Antibody Fv variants against a Nonomuraea family I36 peptidase inhibitor

The target is a peptidase inhibitor of family I36 from Nonomuraea: MGKFGKAALAAVVSGAALAASCASPAQAATGTETSSAAAAECYASSGNLYCGNAANALIYASAGYTKPGGNPETVVDRLLTTFSYFKCYVSGQRHGGGNSIWYYTYGDVNGRWGYVAAVNVWTSTDPYPGVAHC

The starting Fv, numbered sequentially along each chain (H: heavy, L: light, target residues unprefixed): VH: QVQLQESGPGLVKPSETLSLTCTVSGFSISDDDWHWVRQAPGKGLEWLGVIISSGSTRYNTPFTSRLTISVDTSKNQFSLKLSSVTAADTAVYYCARQDSSFDIHWGQGTLVTVSS VL: EIVLTQSPDFQSVTPKEKVTITCRASQSVYKILHWYQQKPDQSPKLLIKHAKTLVSGIPSRFSGSGSGTDFTLTINSLEAEDAATYYCQQDLRGIWTFGQGTKLEIK

The predicted pose of the binder on its target:
Amino acid sequence: MGKFGKAALAAVVSGAALAASCASPAQAATGTETSSAAAAECYASSGNLYCGNAANALIYASAGYTKPGGNPETVVDRLLTTFSYFKCYVSGQRHGGGNSIWYYTYGDVNGRWGYVAAVNVWTSTDPYPGVAHC
Amino acid sequence: QVQLQESGPGLVKPSETLSLTCTVSGFSISDDDWHWVRQAPGKGLEWLGVIISSGSTRYNTPFTSRLTISVDTSKNQFSLKLSSVTAADTAVYYCARQDSSFDIHWGQGTLVTVSS
Amino acid sequence: EIVLTQSPDFQSVTPKEKVTITCRASQSVYKILHWYQQKPDQSPKLLIKHAKTLVSGIPSRFSGSGSGTDFTLTINSLEAEDAATYYCQQDLRGIWTFGQGTKLEIK
């Protein structure tokens, strides 16, 4: 279940805290944090997901870290931006978020389509309500 | 072929209600998001609102008191009603479909003139 | 309300030249920004979605870049048929706004 490891959206200002933890003190987390968190909230539209994601999230050729036979799966792209469009979901290899949900998207470097493990997508539940299965 | 077709009166009197229908063929209206956009002569594009697959609507702020977007699934149509029109509402009105791949498909547009 | 401001409003260019059109958002729209082409008496046509993704069937001379508040549409080698008005559009949280448009003419 990627959501249990993803309570990070609520405590996520670690991204802001990563570079400026002192700037994330209550002041940054108050009014402006509400605005930032609201802008990062996920929503579904026409079966698609719009949601925050981990910086530099890897996009794989299939919904797994390994191919059949155990060799590493190909990384085809990355999400350089932290709020992205995800077309649909599939079930794939279980990941560190505690579920097997992967979201289909295209990357920011090469424009390639592929799969991002739900642990790297800041959904409150996986699969996110209203998102179509691929 | 045309998959979205706007229809309605081309001339509307001031203070009356502008009423348009977008007829959808080849697709179920219940699966996508359906938008209305207008363009005054010589001007830019202006979004009016959307009815999404759940039936919920969202309207552009200046139009919230005058605009209604509705769907008739039995006729595979969605509609726009804009009340209390003035000459400023003269425009080409487009219906548009936002599909599940985030492609936007536009109708041909229909000119509505508001004049006495 | 998110306001999109395009620049320039109008540009007259020679074929084969590179054209750059910018769009600035009043607040971050992340990469949730799209580009349209509209020729006279025609419906808008989607060129680029989500800042950089070229729509199927659109010539590769069109490209998009940017994220956050600053975005660019580039036409690398202008063709005569590219004379049109270009719009940026954002749809964050399903609410659309359009830029005011950039009219591109061929000399």

None of these antibodies has been made or assayed, so every structure and effect on binding is a prediction.

Step 1 makes three changes to the starting Fv: H:Ser101Thr, H:Phe102Met and L:Tyr30Trp. In CDR-H3, H:Ser101 hydrogen-bonds to Lys87 and H:Phe102 rests against Tyr85, while L:Tyr30 in CDR-L1 touches Ala39 and Phe83. The variant is far inferior by the score, so the starting Fv remains the template, the best design so far. No reliable binding pose emerges, and the loss cannot be assigned to any one change.

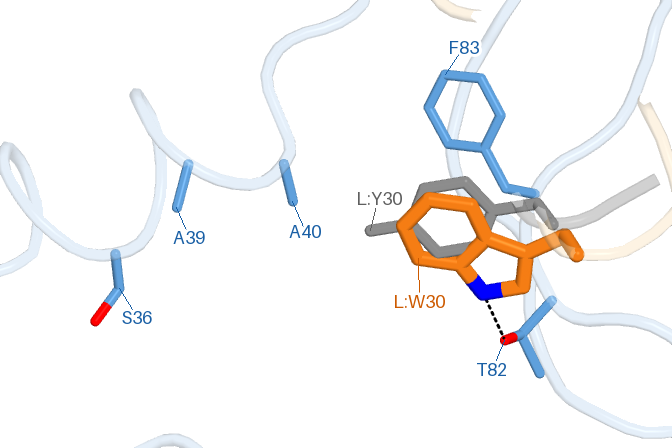
L:Tyr30Trp near Ala39, Thr82 and Phe83, with the old side chain gray, the new one orange and target residues blue. Here and below, any dashes link polar atoms that lie close in one sampled model; the text goes by what most predictions agree on, which may be fewer bonds.

Step 2 is L:Arg93Asp in CDR-L3. The arginine hydrogen-bonds to the backbone of Glu41 and lies against Tyr43, to which its own backbone also bonds. Predicted binding is much weaker, and the change is dropped. The complex cannot be modelled with confidence. Aspartate probably offers too little nonpolar surface to Tyr43, and its charge may be repelled by Glu41.

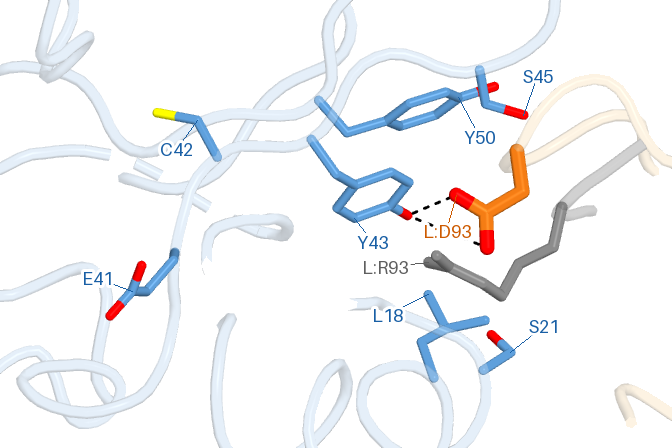
L:Arg93Asp with target residues including Glu41, Cys42 and Tyr43.

Step 3 takes H:Ser101Thr alone, at the serine that bonds to Lys87. The change is predicted to be strongly deleterious, and the template stands. Although threonine keeps the hydroxyl, the Fv finds no dependable pose. Branching next to the backbone may crowd this site or distort the loop. This change could by itself account for step 1, which leaves the other two changes there unjudged.

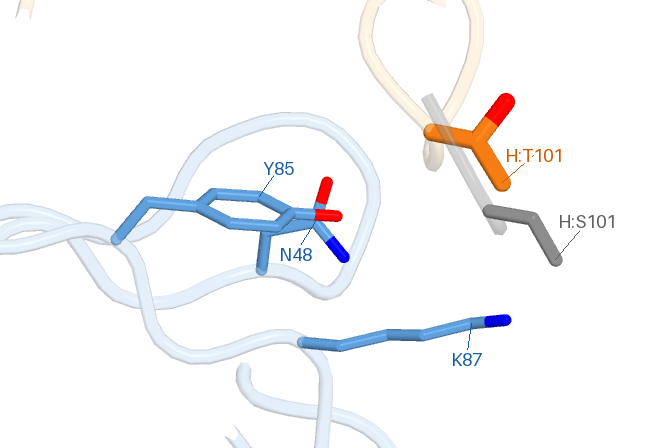
H:Ser101Thr beside Asn48, Tyr85 and Lys87.

Step 4 tries H:Ser100Trp in CDR-H3, where the serine bonds to Asn48 through its backbone. The change is predicted to be about neutral and is not carried forward. Tryptophan keeps that bond and adds packing against Lys87 and Cys88, but the hydrogen bonds from H:Asp33 to Ser45 and from L:His50 to Tyr106 disappear. The position appears to have room for a large ring, with gains and losses perhaps cancelling.

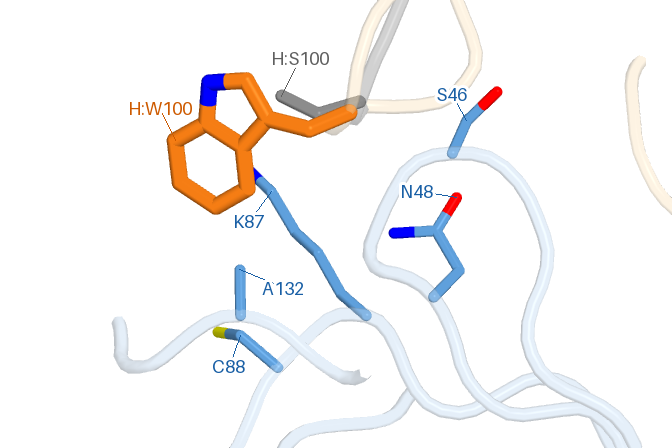
H:Ser100Trp among Asn48, Lys87 and Cys88.

Step 5 combines H:Ser100Tyr, H:Ser101Lys and L:Lys31Leu. The serines bond to Asn48 and Lys87, respectively. L:Lys31 in CDR-L1 hydrogen-bonds to Thr81 and Ser84 and forms a salt bridge with Asp108. The modelled interface deteriorates sharply, and all three are discarded. With no trustworthy pose, the cause is uncertain: leucine cannot replace the polar bonds of L:Lys31, and a new lysine beside Lys87 would bring like charges together.

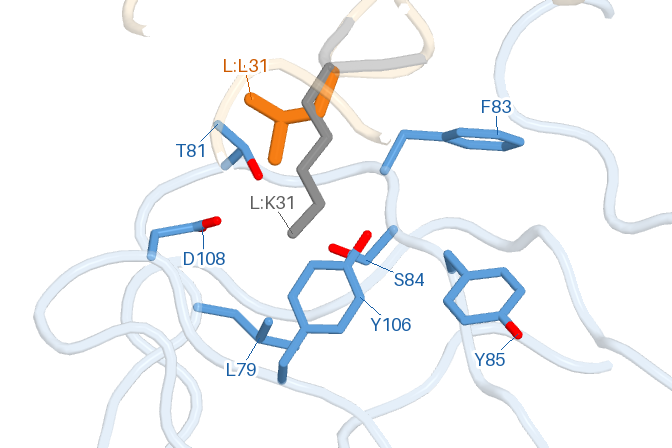
L:Lys31Leu near Thr81, Ser84 and Asp108, with the variant laid onto the template's pose.

Step 6 is H:Asp33Tyr in CDR-H1. The aspartate hydrogen-bonds to Ser45 and Ser46, and its backbone also bonds to Ser46. By the score this variant is far inferior, so aspartate stays. The placement of the Fv becomes uncertain. A compact carboxylate suits serine hydroxyls, and a tyrosine ring is probably too bulky to take its place.

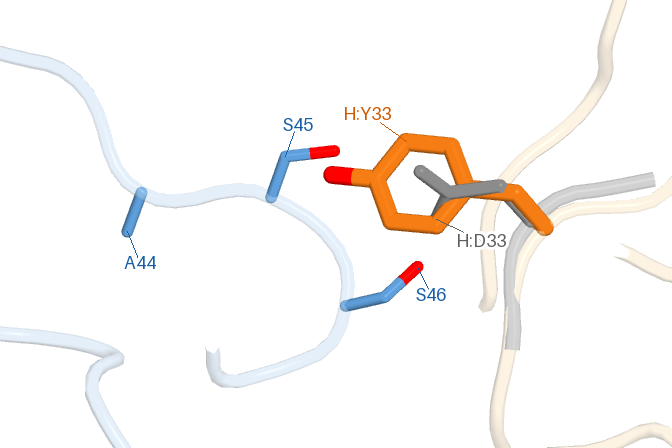
H:Asp33Tyr opposite Ala44, Ser45 and Ser46.

Step 7 is L:Arg93Leu, replacing the arginine that contacts Glu41 and Tyr43. Predicted binding is much stronger, and this variant becomes the template. Leucine gives up the bond to Glu41, keeps the backbone bond to Tyr43, and sits against Ala38 and Tyr43. The pose shifts: H:Ser100 gains a backbone bond to Lys87 and H:Phe102 reaches Asn48 and Tyr50, while L:His50 loses touch with Tyr106. Leucine, like the stem of arginine, can cover an aromatic ring, and the benefit may come largely from the closer seating of CDR-H3.

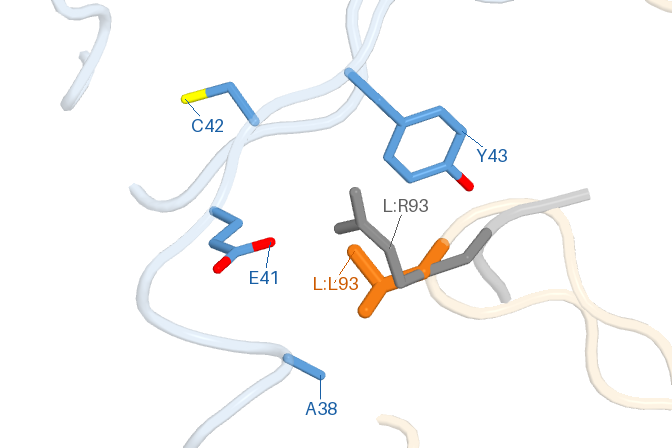
L:Arg93Leu with Ala38, Glu41, Cys42 and Tyr43.

Step 8 brings together H:Ser100Asp, H:Ser101Thr and L:Thr53Arg. H:Ser100 now makes backbone bonds to Asn48 and Lys87, H:Ser101 bonds to Lys87, and L:Thr53 in CDR-L2 only grazes Tyr85 and Tyr106. The set is predicted to be highly deleterious and is left behind. It yields no reliable pose. H:Ser101Thr is the likeliest cause, given step 3, so little can be said about its companions.

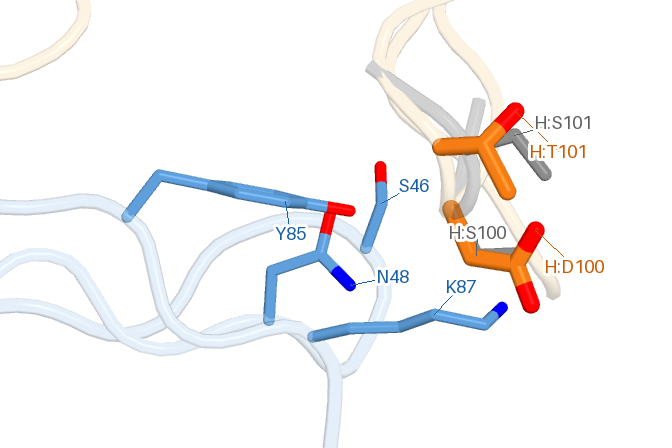
H:Ser100Asp and H:Ser101Thr near Ser46, Asn48, Tyr85 and Lys87.

Step 9 makes L:Tyr30Leu, L:Lys52Arg and L:Gly94Ile, one in each light-chain CDR. L:Tyr30 leans on Phe83, L:Lys52 touches Asp108 and bonds to its backbone, and the backbone of L:Gly94 bonds to Tyr43. Predicted binding is far weaker, leaving the template unchanged. The model is too uncertain to show new contacts. Losing the ring beside Phe83 could matter, as could forcing a branched residue into a loop position held by glycine.

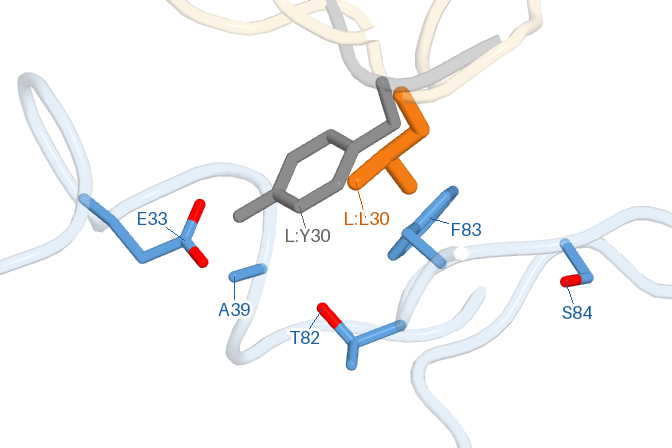
L:Tyr30Leu near Ala39, Thr82 and Phe83, with the variant superposed on the template's pose.

Step 10 alters CDR-L1 with L:Gln27His, L:Tyr30Val and L:Ile32Leu. L:Gln27 has no consistent target contact, L:Tyr30 touches Phe83, and L:Ile32 fits against Tyr50 and Phe83. The modelled interface deteriorates greatly, and none of the changes is kept. No convincing pose is found. Reshaping both side chains that meet Phe83 plausibly spoils the packing there, although their effects are not separated.

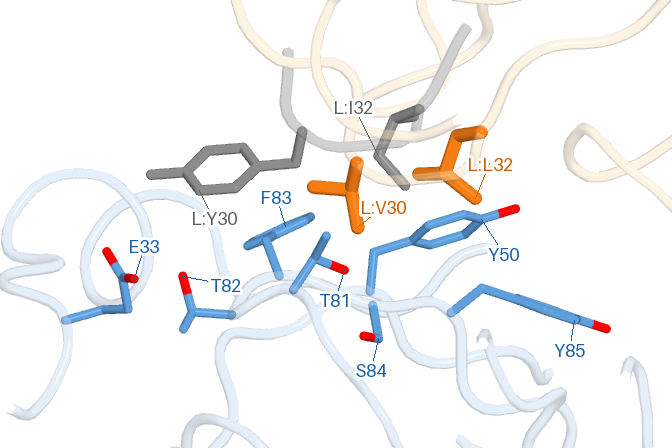
L:Tyr30Val and L:Ile32Leu with Tyr50, Phe83 and Tyr85.

Step 11 is L:Lys31Tyr. The lysine bonds to Thr81 and Ser84, lies along Ser84 and Tyr85, and pairs with Asp108. The variant is about level by the score, and the template keeps lysine. The Fv adopts a different pose, in which the tyrosine makes no lasting contact with the target. The contacts do not explain the tie, and it is no evidence that tyrosine fits the lysine's site.

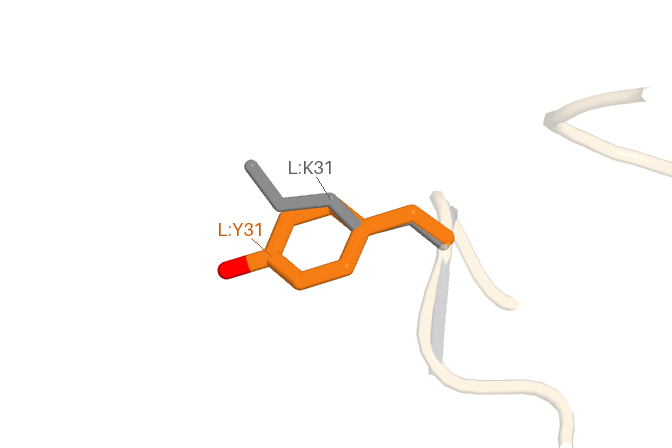
L:Lys31Tyr with the template laid onto the new pose, where no target residue is near enough to be drawn.

Step 12 is H:Ser101Asn, again at the serine that bonds to Lys87. The modelled interface improves, and asparagine enters the template. It hydrogen-bonds to the same lysine, so the contacts alone do not account for the gain. Its amide oxygen may meet Lys87 at a better distance or angle, and unlike threonine it has no branch next to the backbone.

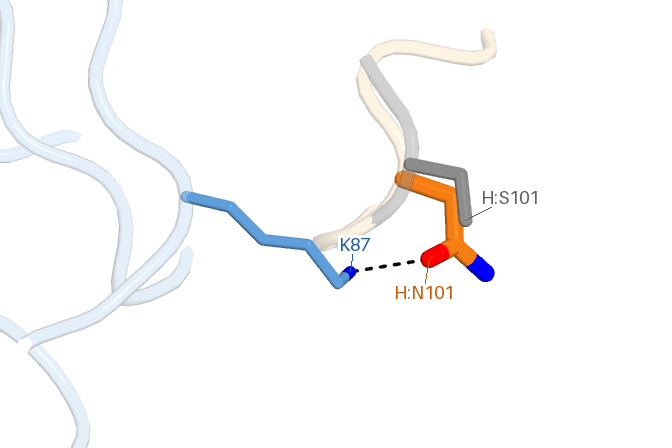
H:Ser101Asn beside Lys87.

Step 13 tries L:His50Val in CDR-L2, where the histidine rests on Tyr85. This is predicted to be strongly deleterious, and histidine is retained. The variant has no well-defined pose. A short, branched valine probably cannot reproduce the flat surface that the imidazole presents to Tyr85.

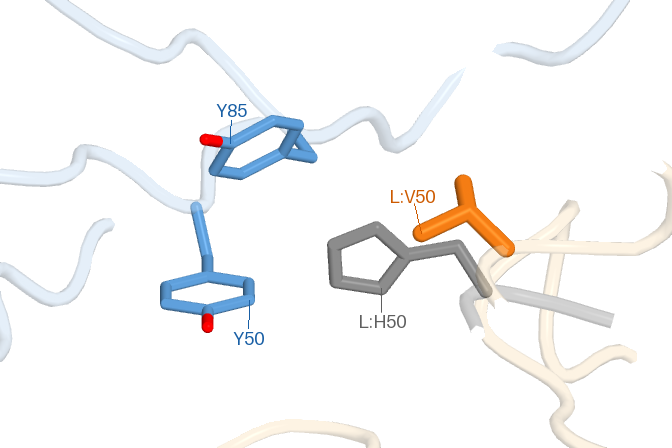
L:His50Val with the target's Tyr50 and Tyr85.

Step 14 takes L:Tyr30Leu alone, replacing a ring that now touches Thr82 and Phe83. Predicted binding is much weaker, so tyrosine stays. The Fv cannot be placed reliably. Hydrophobicity alone seems insufficient here, and the reach or flatness of tyrosine may be what counts. The same change may have contributed to the loss in step 9.

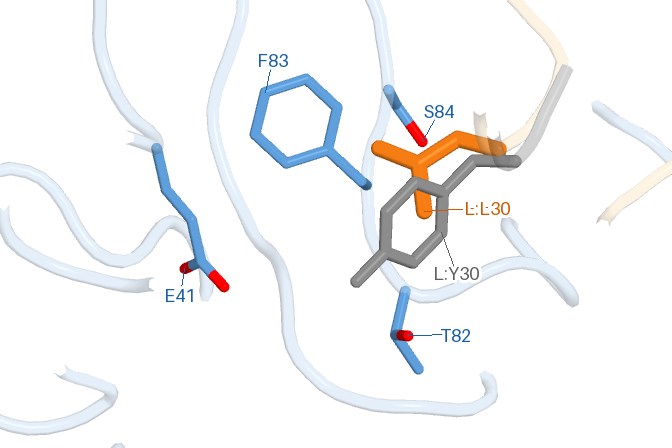
L:Tyr30Leu near Thr82, Phe83 and Ser84, with the variant laid onto the template's pose.

Step 15 combines H:Asp31Asn, H:Trp34Leu and L:Leu93Arg. In CDR-H1, H:Asp31 only brushes Ser46 and H:Trp34 has no regular target contact. L:Leu93 touches Ala40 and Tyr43 and bonds to Tyr43 through its backbone. The variant is superior by the score and becomes the template. H:Asn31 skims Ser46 and Gly47, H:Leu34 makes no consistent contact, and L:Arg93 keeps both the packing and the backbone bond with Tyr43. Elsewhere H:Phe102 gains Trp113, and L:Asp91 loses a backbone bond to Tyr43. No single change can be credited. Since leucine is far superior by the score in step 7, the preference at L:93 may depend on the surrounding sequence, or the heavy-chain changes may outweigh a cost of restoring arginine.

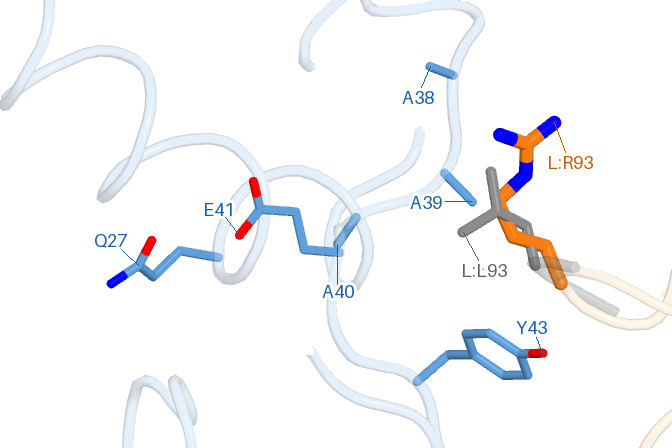
L:Leu93Arg near Ala38, Ala40, Glu41 and Tyr43.

The best design overall is that of step 15, which is far superior to the start by the score and has a confidently modelled interface. It differs from the start by H:Asp31Asn, H:Trp34Leu and H:Ser101Asn: VH: QVQLQESGPGLVKPSETLSLTCTVSGFSISNDDLHWVRQAPGKGLEWLGVIISSGSTRYNTPFTSRLTISVDTSKNQFSLKLSSVTAADTAVYYCARQDSNFDIHWGQGTLVTVSS VL: EIVLTQSPDFQSVTPKEKVTITCRASQSVYKILHWYQQKPDQSPKLLIKHAKTLVSGIPSRFSGSGSGTDFTLTINSLEAEDAATYYCQQDLRGIWTFGQGTKLEIK

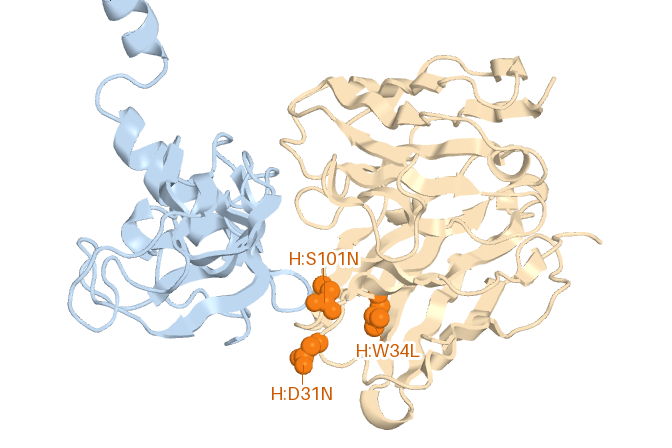
The whole final complex, with the target pale blue, the Fv pale orange and the side chains that differ from the start as orange spheres.

The predictions favor a binder that covers the aromatic residues of the target's strands with rings and well-fitted nonpolar groups. H:Phe102 spans Asn48, Tyr50, Tyr85, Lys87 and Trp113. L:His50 meets Tyr85, L:Ile32 meets Tyr50, and L:Tyr30 and L:Leu92 meet Phe83. Single changes support keeping the rings at L:30 and L:50, while the case for the others rests on contacts and, at most, combined changes. At L:93, leucine and arginine can both cover Tyr43 and hold the backbone bond to it.

Around this packing, the predictions favor closely matched polar partners: aspartate at H:33 for Ser45 and Ser46, and asparagine ahead of serine at H:101 for Lys87. L:Lys31 and L:Lys52 engage Asp108, although tyrosine at L:31 fares about as well in another pose. H:Gln98 and H:Ser100 bond through their backbones, and H:100 accepts tryptophan without predicted gain. The changes to avoid, each predicted to be strongly deleterious alone, are threonine at H:101, tyrosine at H:33, aspartate at L:93, leucine at L:30 and valine at L:50.